# Nanobody side chains at the surface of carboxymethylenebutenolidase

The target is a bacterial carboxymethylenebutenolidase.

Target sequence: MWNNFQTDAYEGLIAETISVTGHGGKPVRAYYSRPLGEGPFPGILLIHHMPGWDQFTRETARRFAAQGYSVISPNLYEDFGHGTPEEVAERAREQGGMVDKDVMEDCDGALSFLRSQPNASGRVGVIGMCSGGRHTFLAACTLEGIDCAVDCWGGGVVCPPEQLTPQRPVQPLDYAEKLICPLLGIFGNEDWSPTKEDVDVLEARLKELGKDYEFHRYDGAAHGFWYYHRPMYKHEQAMDSLEKVLAFFEKHLK

Starting nanobody, numbered sequentially along the chain: QVQLQESGGGLVQPGGSLRLSCAASGFTLSKYVMSWVRQAPGEGREWVSTIGARDGATYYADSVKGRFTIARDNVKNTLYLLMDSLKSDDTAVYYCARWDDIFELFRYWGQGTQVTVSS

Predicted structure:
Amino acid sequence: MWNNFQTDAYEGLIAETISVTGHGGKPVRAYYSRPLGEGPFPGILLIHHMPGWDQFTRETARRFAAQGYSVISPNLYEDFGHGTPEEVAERAREQGGMVDKDVMEDCDGALSFLRSQPNASGRVGVIGMCSGGRHTFLAACTLEGIDCAVDCWGGGVVCPPEQLTPQRPVQPLDYAEKLICPLLGIFGNEDWSPTKEDVDVLEARLKELGKDYEFHRYDGAAHGFWYYHRPMYKHEQAMDSLEKVLAFFEKHLK
Amino acid sequence: QVQLQESGGGLVQPGGSLRLSCAASGFTLSKYVMSWVRQAPGEGREWVSTIGARDGATYYADSVKGRFTIARDNVKNTLYLLMDSLKSDDTAVYYCARWDDIFELFRYWGQGTQVTVSS
Repeated sequence: MWNNFQTDAYEGLIAETISVTGHGGKPVRAYYSRPLGEGPFPGILLIHHMPGWDQFTRETARRFAAQGYSVISPNLYEDFGHGTPEEVAERAREQGGMVDKDVMEDCDGALSFLRSQPNASGRVGVIGMCSGGRHTFLAACTLEGIDCAVDCWGGGVVCPPEQLTPQRPVQPLDYAEKLICPLLGIFGNEDWSPTKEDVDVLEARLKELGKDYEFHRYDGAAHGFWYYHRPMYKHEQAMDSLEKVLAFFEKHLK
Repeated sequence: QVQLQESGGGLVQPGGSLRLSCAASGFTLSKYVMSWVRQAPGEGREWVSTIGARDGATYYADSVKGRFTIARDNVKNTLYLLMDSLKSDDTAVYYCARWDDIFELFRYWGQGTQVTVSS
């Protein structure tokens, strides 16, 4: 089922680690993958999840590149040193986690890189899973030049005030009025973050505001059901939702 | 230091019942999302059930819904899985696992306890 992509639609791919300007004007490493050729290619910003810049994130970037996109995933753990994804994520956890403001600045730097490339079409989408889903929603509301966004089970978009921290000082739902691009949501109905009820609150708010959104909610799927190497994986739901994501990007970016 | 220790597995006939226990130390169990995950011989790990931290909401895989009940005892700091109407397909090693909100995965695992459903 993972191999339903047209992985041979292009002569080949580039996959490399590059540097972009991130928060505080600092260099931030980013995983970059695109088809060979002059383009134009629409861009995808892939916002990684915990535990960071892992095998799944890098493979997902290459799979979108195989579909005709220039894909970038900034290393949101740049300030936490080198190591395996789990080692770096542990250091990030010890310091209170990623800071929303810094994440948005790193994402903005990554978007600027995509737009500056000679092969850029001028259209960019954003996708993220888990914590990256939450950051995708926040990016879609607060950053400029995003043509569509995909939130995959982003917990904490709807959250009670007692869960706010200095690193995560806002409920992203409170920025929903600023959302101007189409939003696709992918959620499991057995998830505990976001709960089914959290997703209901999010949808109700988007509907009240008249936003362009499309939610797919999957019975039998819990949190992180795309991760084929983890116990939460649900093959049928993962394949169906991925088809929805590809169709959504095709509609809004190509 | 976080420790999880499962017990209560054993041999049981089809239609029988078992209660698995997971003693937790080094943390307050009710503050964390806790789960049962199982692994049959030669298979990948399969999520079974989850109990939420704040509201104690319970979640079940379709394969066990209506037959298994996840519960916790906050005084004993112990997680339970009450298994009824056991089938041969339920034969597996059962693990207690703690969800890590930061890593968004099961970071801490017990050693597992064997459940064998056989006539």

All structures and binding outcomes here are computed predictions, and none comes from a laboratory measurement.

## CDR3 and the patch around target Trp192

Trial 1 changes the binder's arginine 54 to threonine in CDR2 and phenylalanine 103 to arginine in CDR3. Predicted affinity is far lower, so the starting design remains the current lead. Arg54 has no consistent partner, whereas Phe103 rests against Ala89 and Glu90 on a target helix. The variant cannot be placed reliably on the target. Losing the ring's packing is a plausible cause, although the two replacements cannot be separated.

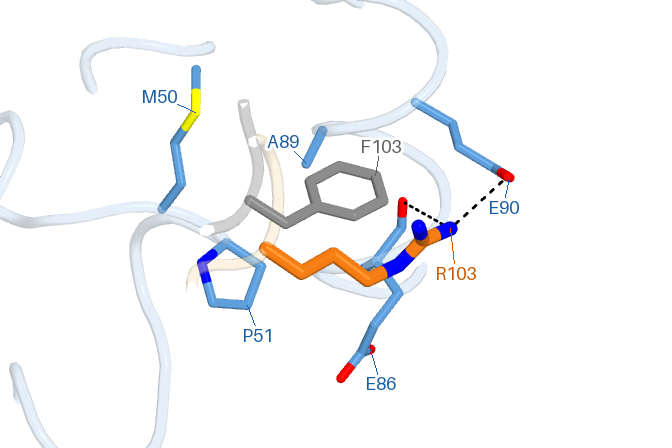
Binder phenylalanine 103 to arginine near target Ala89 and Glu90, with the old side chain gray, the new one orange and target residues blue. Throughout, dashed lines are the polar contacts of just the one model drawn; the description keeps to bonds found in a majority of the models.

Trial 2 changes binder tyrosine 59 to phenylalanine in CDR2 and phenylalanine 103 to tyrosine. The modelled interaction gets stronger, and both replacements carry forward. Without its hydroxyl, residue 59 keeps target Asp191 and Trp192 but no longer touches Glu190 in this model. Tyr103 retains target Ala89 and Glu90, adds Pro51 and Arg93, and hydrogen bonds to the backbone of Glu86. Either site could account for the gain.

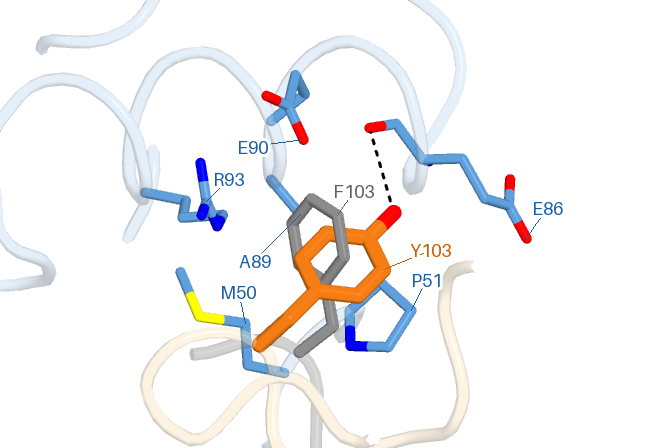
Binder phenylalanine 103 to tyrosine among target Pro51, Glu86, Ala89, Glu90 and Arg93.

In trial 3, binder valine 33 goes to isoleucine in CDR1 and threonine 50 to isoleucine in CDR2. The pair is expected to hurt badly and is dropped. Both original side chains lie against target Trp192, and the variant has no dependable bound arrangement. The space around that indole may be too tight for extra bulk, though the loss of threonine's hydroxyl could also matter.

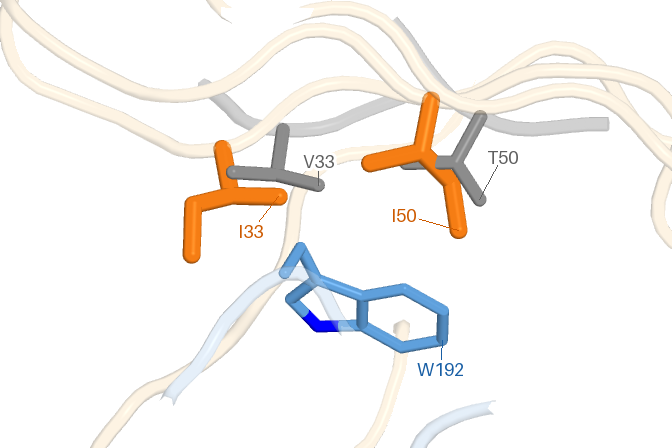
Binder valine 33 to isoleucine and threonine 50 to isoleucine beside target Trp192.

Trial 4 returns binder phenylalanine 59 to tyrosine. Predicted affinity decreases, so Phe59 stays. The tyrosine touches target Glu190 again, along with Asp191 and Trp192. Because binder Tyr103 is unchanged, this comparison shows that Phe59 contributes in its own right. A hydroxyl may be costly to strip of water here when it gains no hydrogen bond in return.

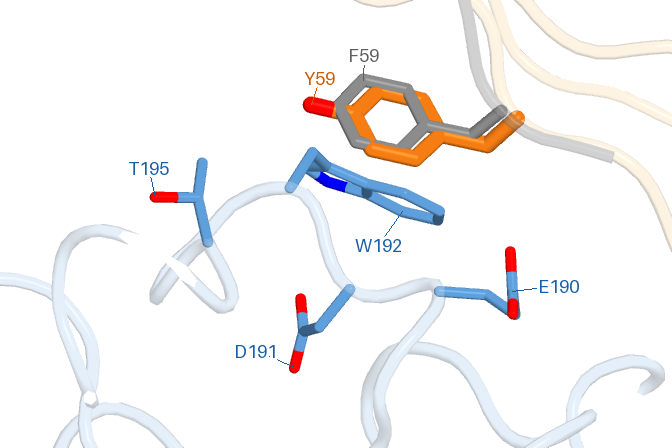
Binder phenylalanine 59 to tyrosine next to target Glu190, Asp191 and Trp192.

## Target Ser131, His223 and the surrounding loops

Trial 5 changes glutamate 104 to histidine in the binder's CDR3. The modelled interaction gets much weaker, and Glu104 is retained. In the current lead, the glutamate sits against target Cys130 and Ser131 and hydrogen bonds to His223. Histidine keeps that packing, reaches Gly155 and bonds to the Ser131 backbone, but the His223 bond disappears. Binder Ile102 also parts from target Arg93. The site seems to prefer a carboxylate that can accept a hydrogen bond from His223.

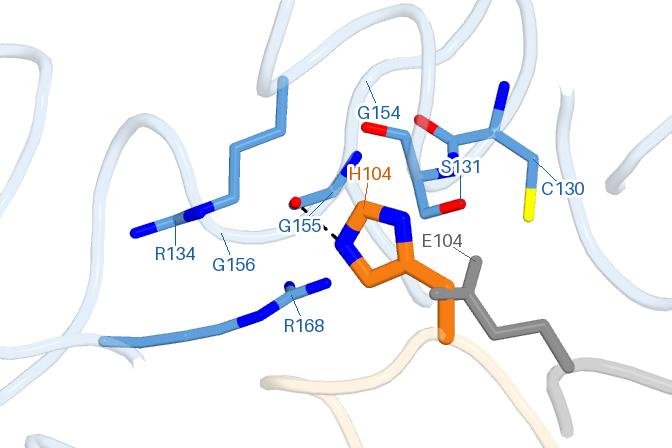
Binder glutamate 104 to histidine with target Cys130, Ser131, Gly155 and Arg168.

Trial 6 takes binder phenylalanine 59 to methionine. This is predicted to be harmful and is not kept. Methionine still meets target Trp192 but trades Asp191 for Glu190. Taken with the tyrosine result, this suggests that the position suits a flat, rigid ring with no polar tip, and that being hydrophobic is not enough.

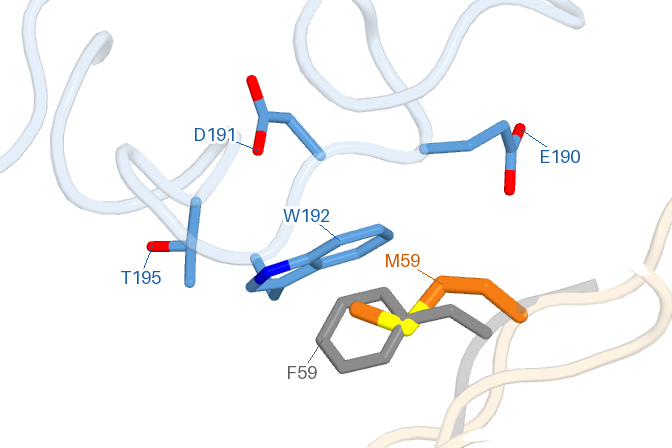
Binder phenylalanine 59 to methionine alongside target Glu190, Asp191 and Trp192.

Trial 7 combines lysine 31 to aspartate in the binder's CDR1 with leucine 105 to asparagine in CDR3. Predicted affinity increases, and this variant becomes the current lead. Residue 31 makes no lasting contact in either form. Asn105 stays against target Arg230 while giving up the leucine's contact with Pro51. Nearby, binder Glu104 gains packing with target Met50 and a backbone hydrogen bond to Arg230, and binder Trp47 reaches target Pro231. Asparagine may let CDR3 settle more closely, but the charge reversal at position 31 could contribute too.

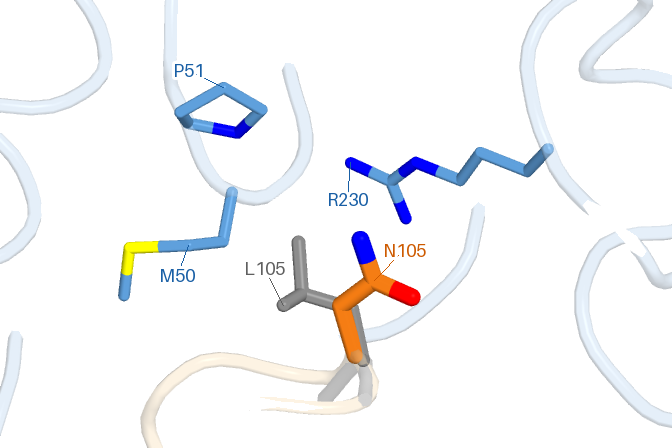
Binder leucine 105 to asparagine near target Met50, Pro51 and Arg230.

Trial 8 changes binder threonine 50 to tryptophan. Predicted affinity is much lower, so Thr50 stays. The threonine lies directly against target Trp192, and with tryptophan in its place no credible complex emerges. This single replacement shows that position 50 is sensitive by itself, probably because a second indole has no room there.

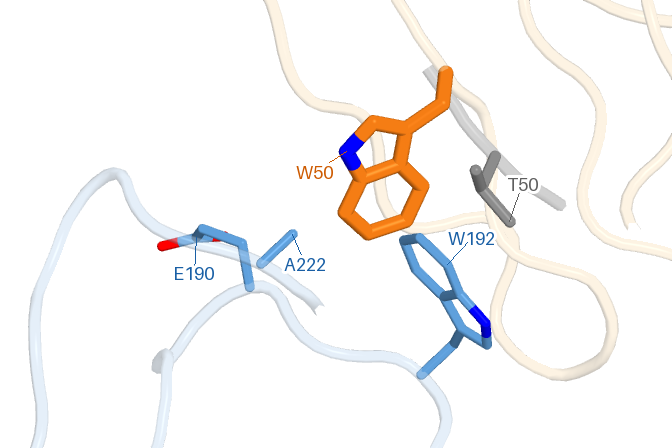
Binder threonine 50 to tryptophan with target Glu190, Trp192 and Ala222.

In trial 9, binder asparagine 105 goes to glutamate. The replacement is expected to hurt and is set aside. Glu105 still lies against target Arg230, but the opposite charges form no salt bridge. Meanwhile, binder Glu104 loses target Met50 and binder Phe106 loses target Pro231. A longer, charged side chain next to Glu104 may disturb how its neighbours sit.

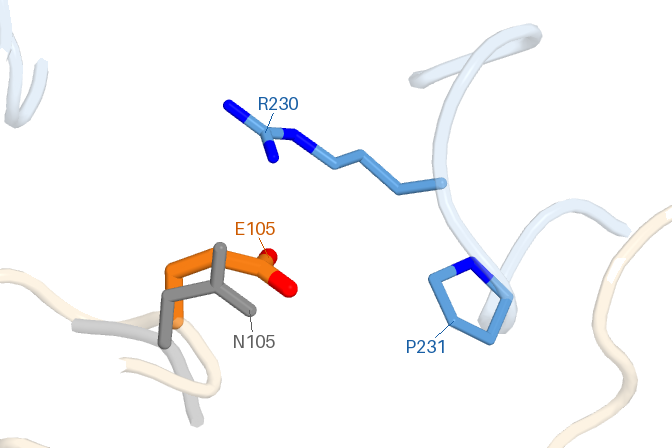
Binder asparagine 105 to glutamate beside target Arg230 and Pro231.

## The target's Arg93 helix and Pro231 loop

Trial 10 changes aspartate 100 to glutamine in the binder's CDR3. Predicted affinity decreases sharply, and the current lead stands. Asp100 rests on target Arg93 and forms a salt bridge with it, whereas the neutral glutamine hydrogen bonds to Glu90. The nanobody also shifts: its Ile102 leaves target Arg93, its Glu104 leaves target Cys130, and its Phe59 exchanges target Glu190 for Thr195. The charge pair appears to help position the whole binder.

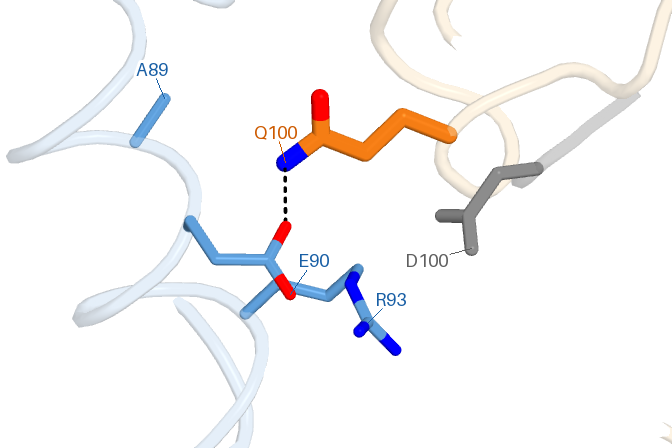
Binder aspartate 100 to glutamine next to target Ala89, Glu90 and Arg93.

Trial 11 makes two replacements in the binder's CDR3, arginine 98 to tryptophan and phenylalanine 106 to methionine. The modelled interaction gets weaker, and neither is kept. Trp98 removes a positive charge close to target Arg93 and lies against that residue, which looks favorable in isolation. However, Met106 touches only target Met232, where Phe106 also covers Pro231, and binder Phe59 loses target Glu190. The reduced packing may outweigh any electrostatic relief, though either replacement could be responsible.

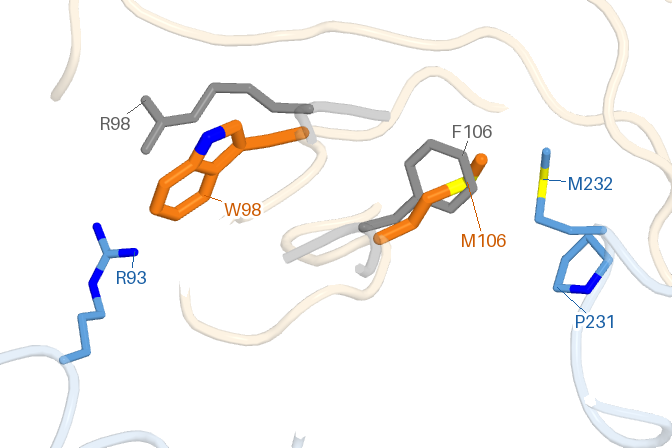
Binder arginine 98 to tryptophan and phenylalanine 106 to methionine with target Arg93, Pro231 and Met232.

Trial 12 changes binder tyrosine 103 to lysine and phenylalanine 106 to proline. Together they are predicted to be very harmful, and both are dropped. Tyr103's contact with target Ala89 and Phe106's with Pro231 and Met232 vanish, and neither new residue finds a stable partner. Binder Trp47 loses target Pro231, and binder Trp99 loses target His223. Binder Glu104 gains packing and a hydrogen bond with target His49, evidently too little to compensate. Lost hydrophobic contact is a likely cause, and proline may also distort the loop.

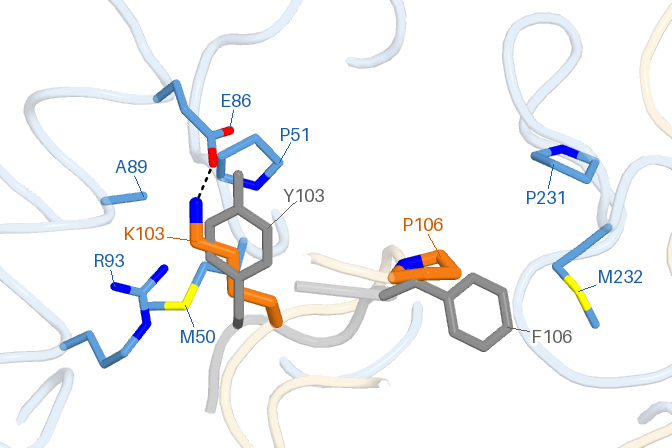
Binder tyrosine 103 to lysine and phenylalanine 106 to proline near target Ala89, Arg93, Pro231 and Met232.

Trial 13 pairs binder asparagine 105 to glycine with phenylalanine 106 to threonine. Predicted affinity is far lower, leaving the current lead in place. The original residues cover the target loop from Arg230 to Met232, while the variant's placement is too uncertain to interpret. Glycine adds flexibility and threonine offers much less nonpolar surface, so either could loosen this stretch of CDR3.

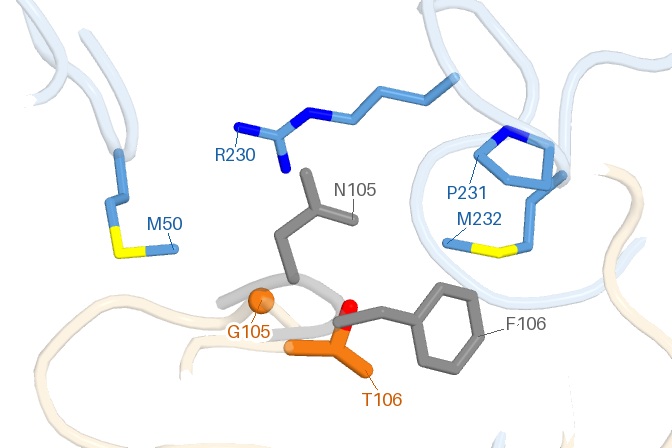
Binder asparagine 105 to glycine and phenylalanine 106 to threonine along target Arg230, Pro231 and Met232.

Trial 14 takes binder tyrosine 103 to leucine. The replacement is expected to help, and it joins the current lead. By this stage Tyr103 touches only target Ala89, without the wider contacts seen in trial 2. Leucine meets both Ala89 and Arg93. A compact, branched hydrophobic side chain may fit better between the alanine's methyl group and the aliphatic stem of the arginine.

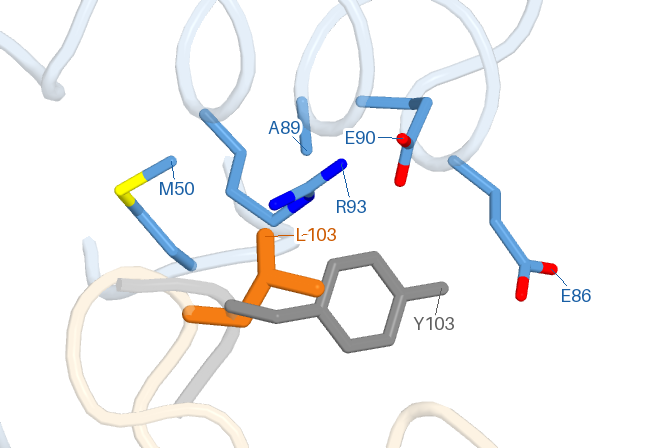
Binder tyrosine 103 to leucine beside target Ala89, Glu90 and Arg93.

## CDR2 beside target Trp192

Trial 15 changes binder threonine 50 to phenylalanine and arginine 54 to tyrosine. The modelled interaction gets far weaker, so neither carries forward. Arg54 only grazes target Gln163, and Tyr54 has no regular partner. Phe50 extends from target Trp192 to Glu190 and Ala222, but binder Trp47 loses its own contact with Trp192. The new ring may therefore intrude on existing packing. That reading agrees with trials 3 and 8, although a contribution from Tyr54 cannot be excluded.

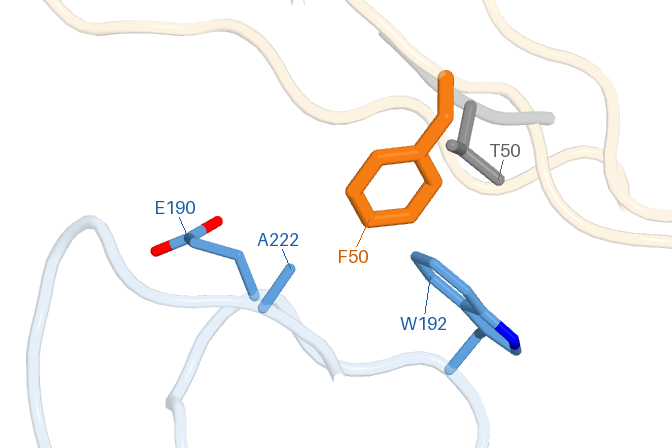
Binder threonine 50 to phenylalanine among target Glu190, Trp192 and Ala222.

## What this target wants from a binder

The best design overall comes from trial 14, and its predicted affinity is far higher than that of the start. It carries lysine 31 to aspartate, tyrosine 59 to phenylalanine, phenylalanine 103 to leucine and leucine 105 to asparagine, and its interface is modelled with confidence.

Final nanobody: QVQLQESGGGLVQPGGSLRLSCAASGFTLSDYVMSWVRQAPGEGREWVSTIGARDGATFYADSVKGRFTIARDNVKNTLYLLMDSLKSDDTAVYYCARWDDILENFRYWGQGTQVTVSS

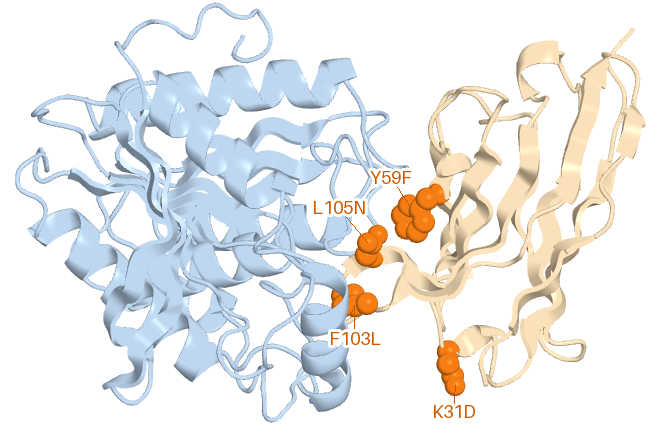
The whole final complex, with the target pale blue, the binder pale orange and side chains that differ from the start as orange spheres.

The predictions favor a close fit around target Trp192, built from binder Val33, Trp47, Thr50, Phe59 and Trp99. Position 50 does best with the small threonine, and position 59 with a plain aromatic ring. The binder's framework also takes part: its Lys65 forms a salt bridge with target Glu190, and its Val37, Arg45 and Trp47 meet target Pro231.

In CDR3, the predictions favor acidic side chains at positions 100 and 104, with Asp100 pairing with target Arg93 and Glu104 hydrogen bonding to target His223 and the Ser131 backbone. Between them, hydrophobic Ile102 and Leu103 lie against the target's Arg93 helix. Neutral asparagine is preferred to glutamate at binder position 105. Phe106 covers target Pro231 and Met232 and seems worth keeping, although it is only ever replaced alongside another residue.

The models argue against extra bulk at binder position 50, removing either CDR3 carboxylate at 100 or 104, and adding an acid at 105 simply because target Arg230 is near. More tentatively, since the evidence comes from paired replacements, they also disfavor a positive charge at 103 and a nonaromatic residue at 106.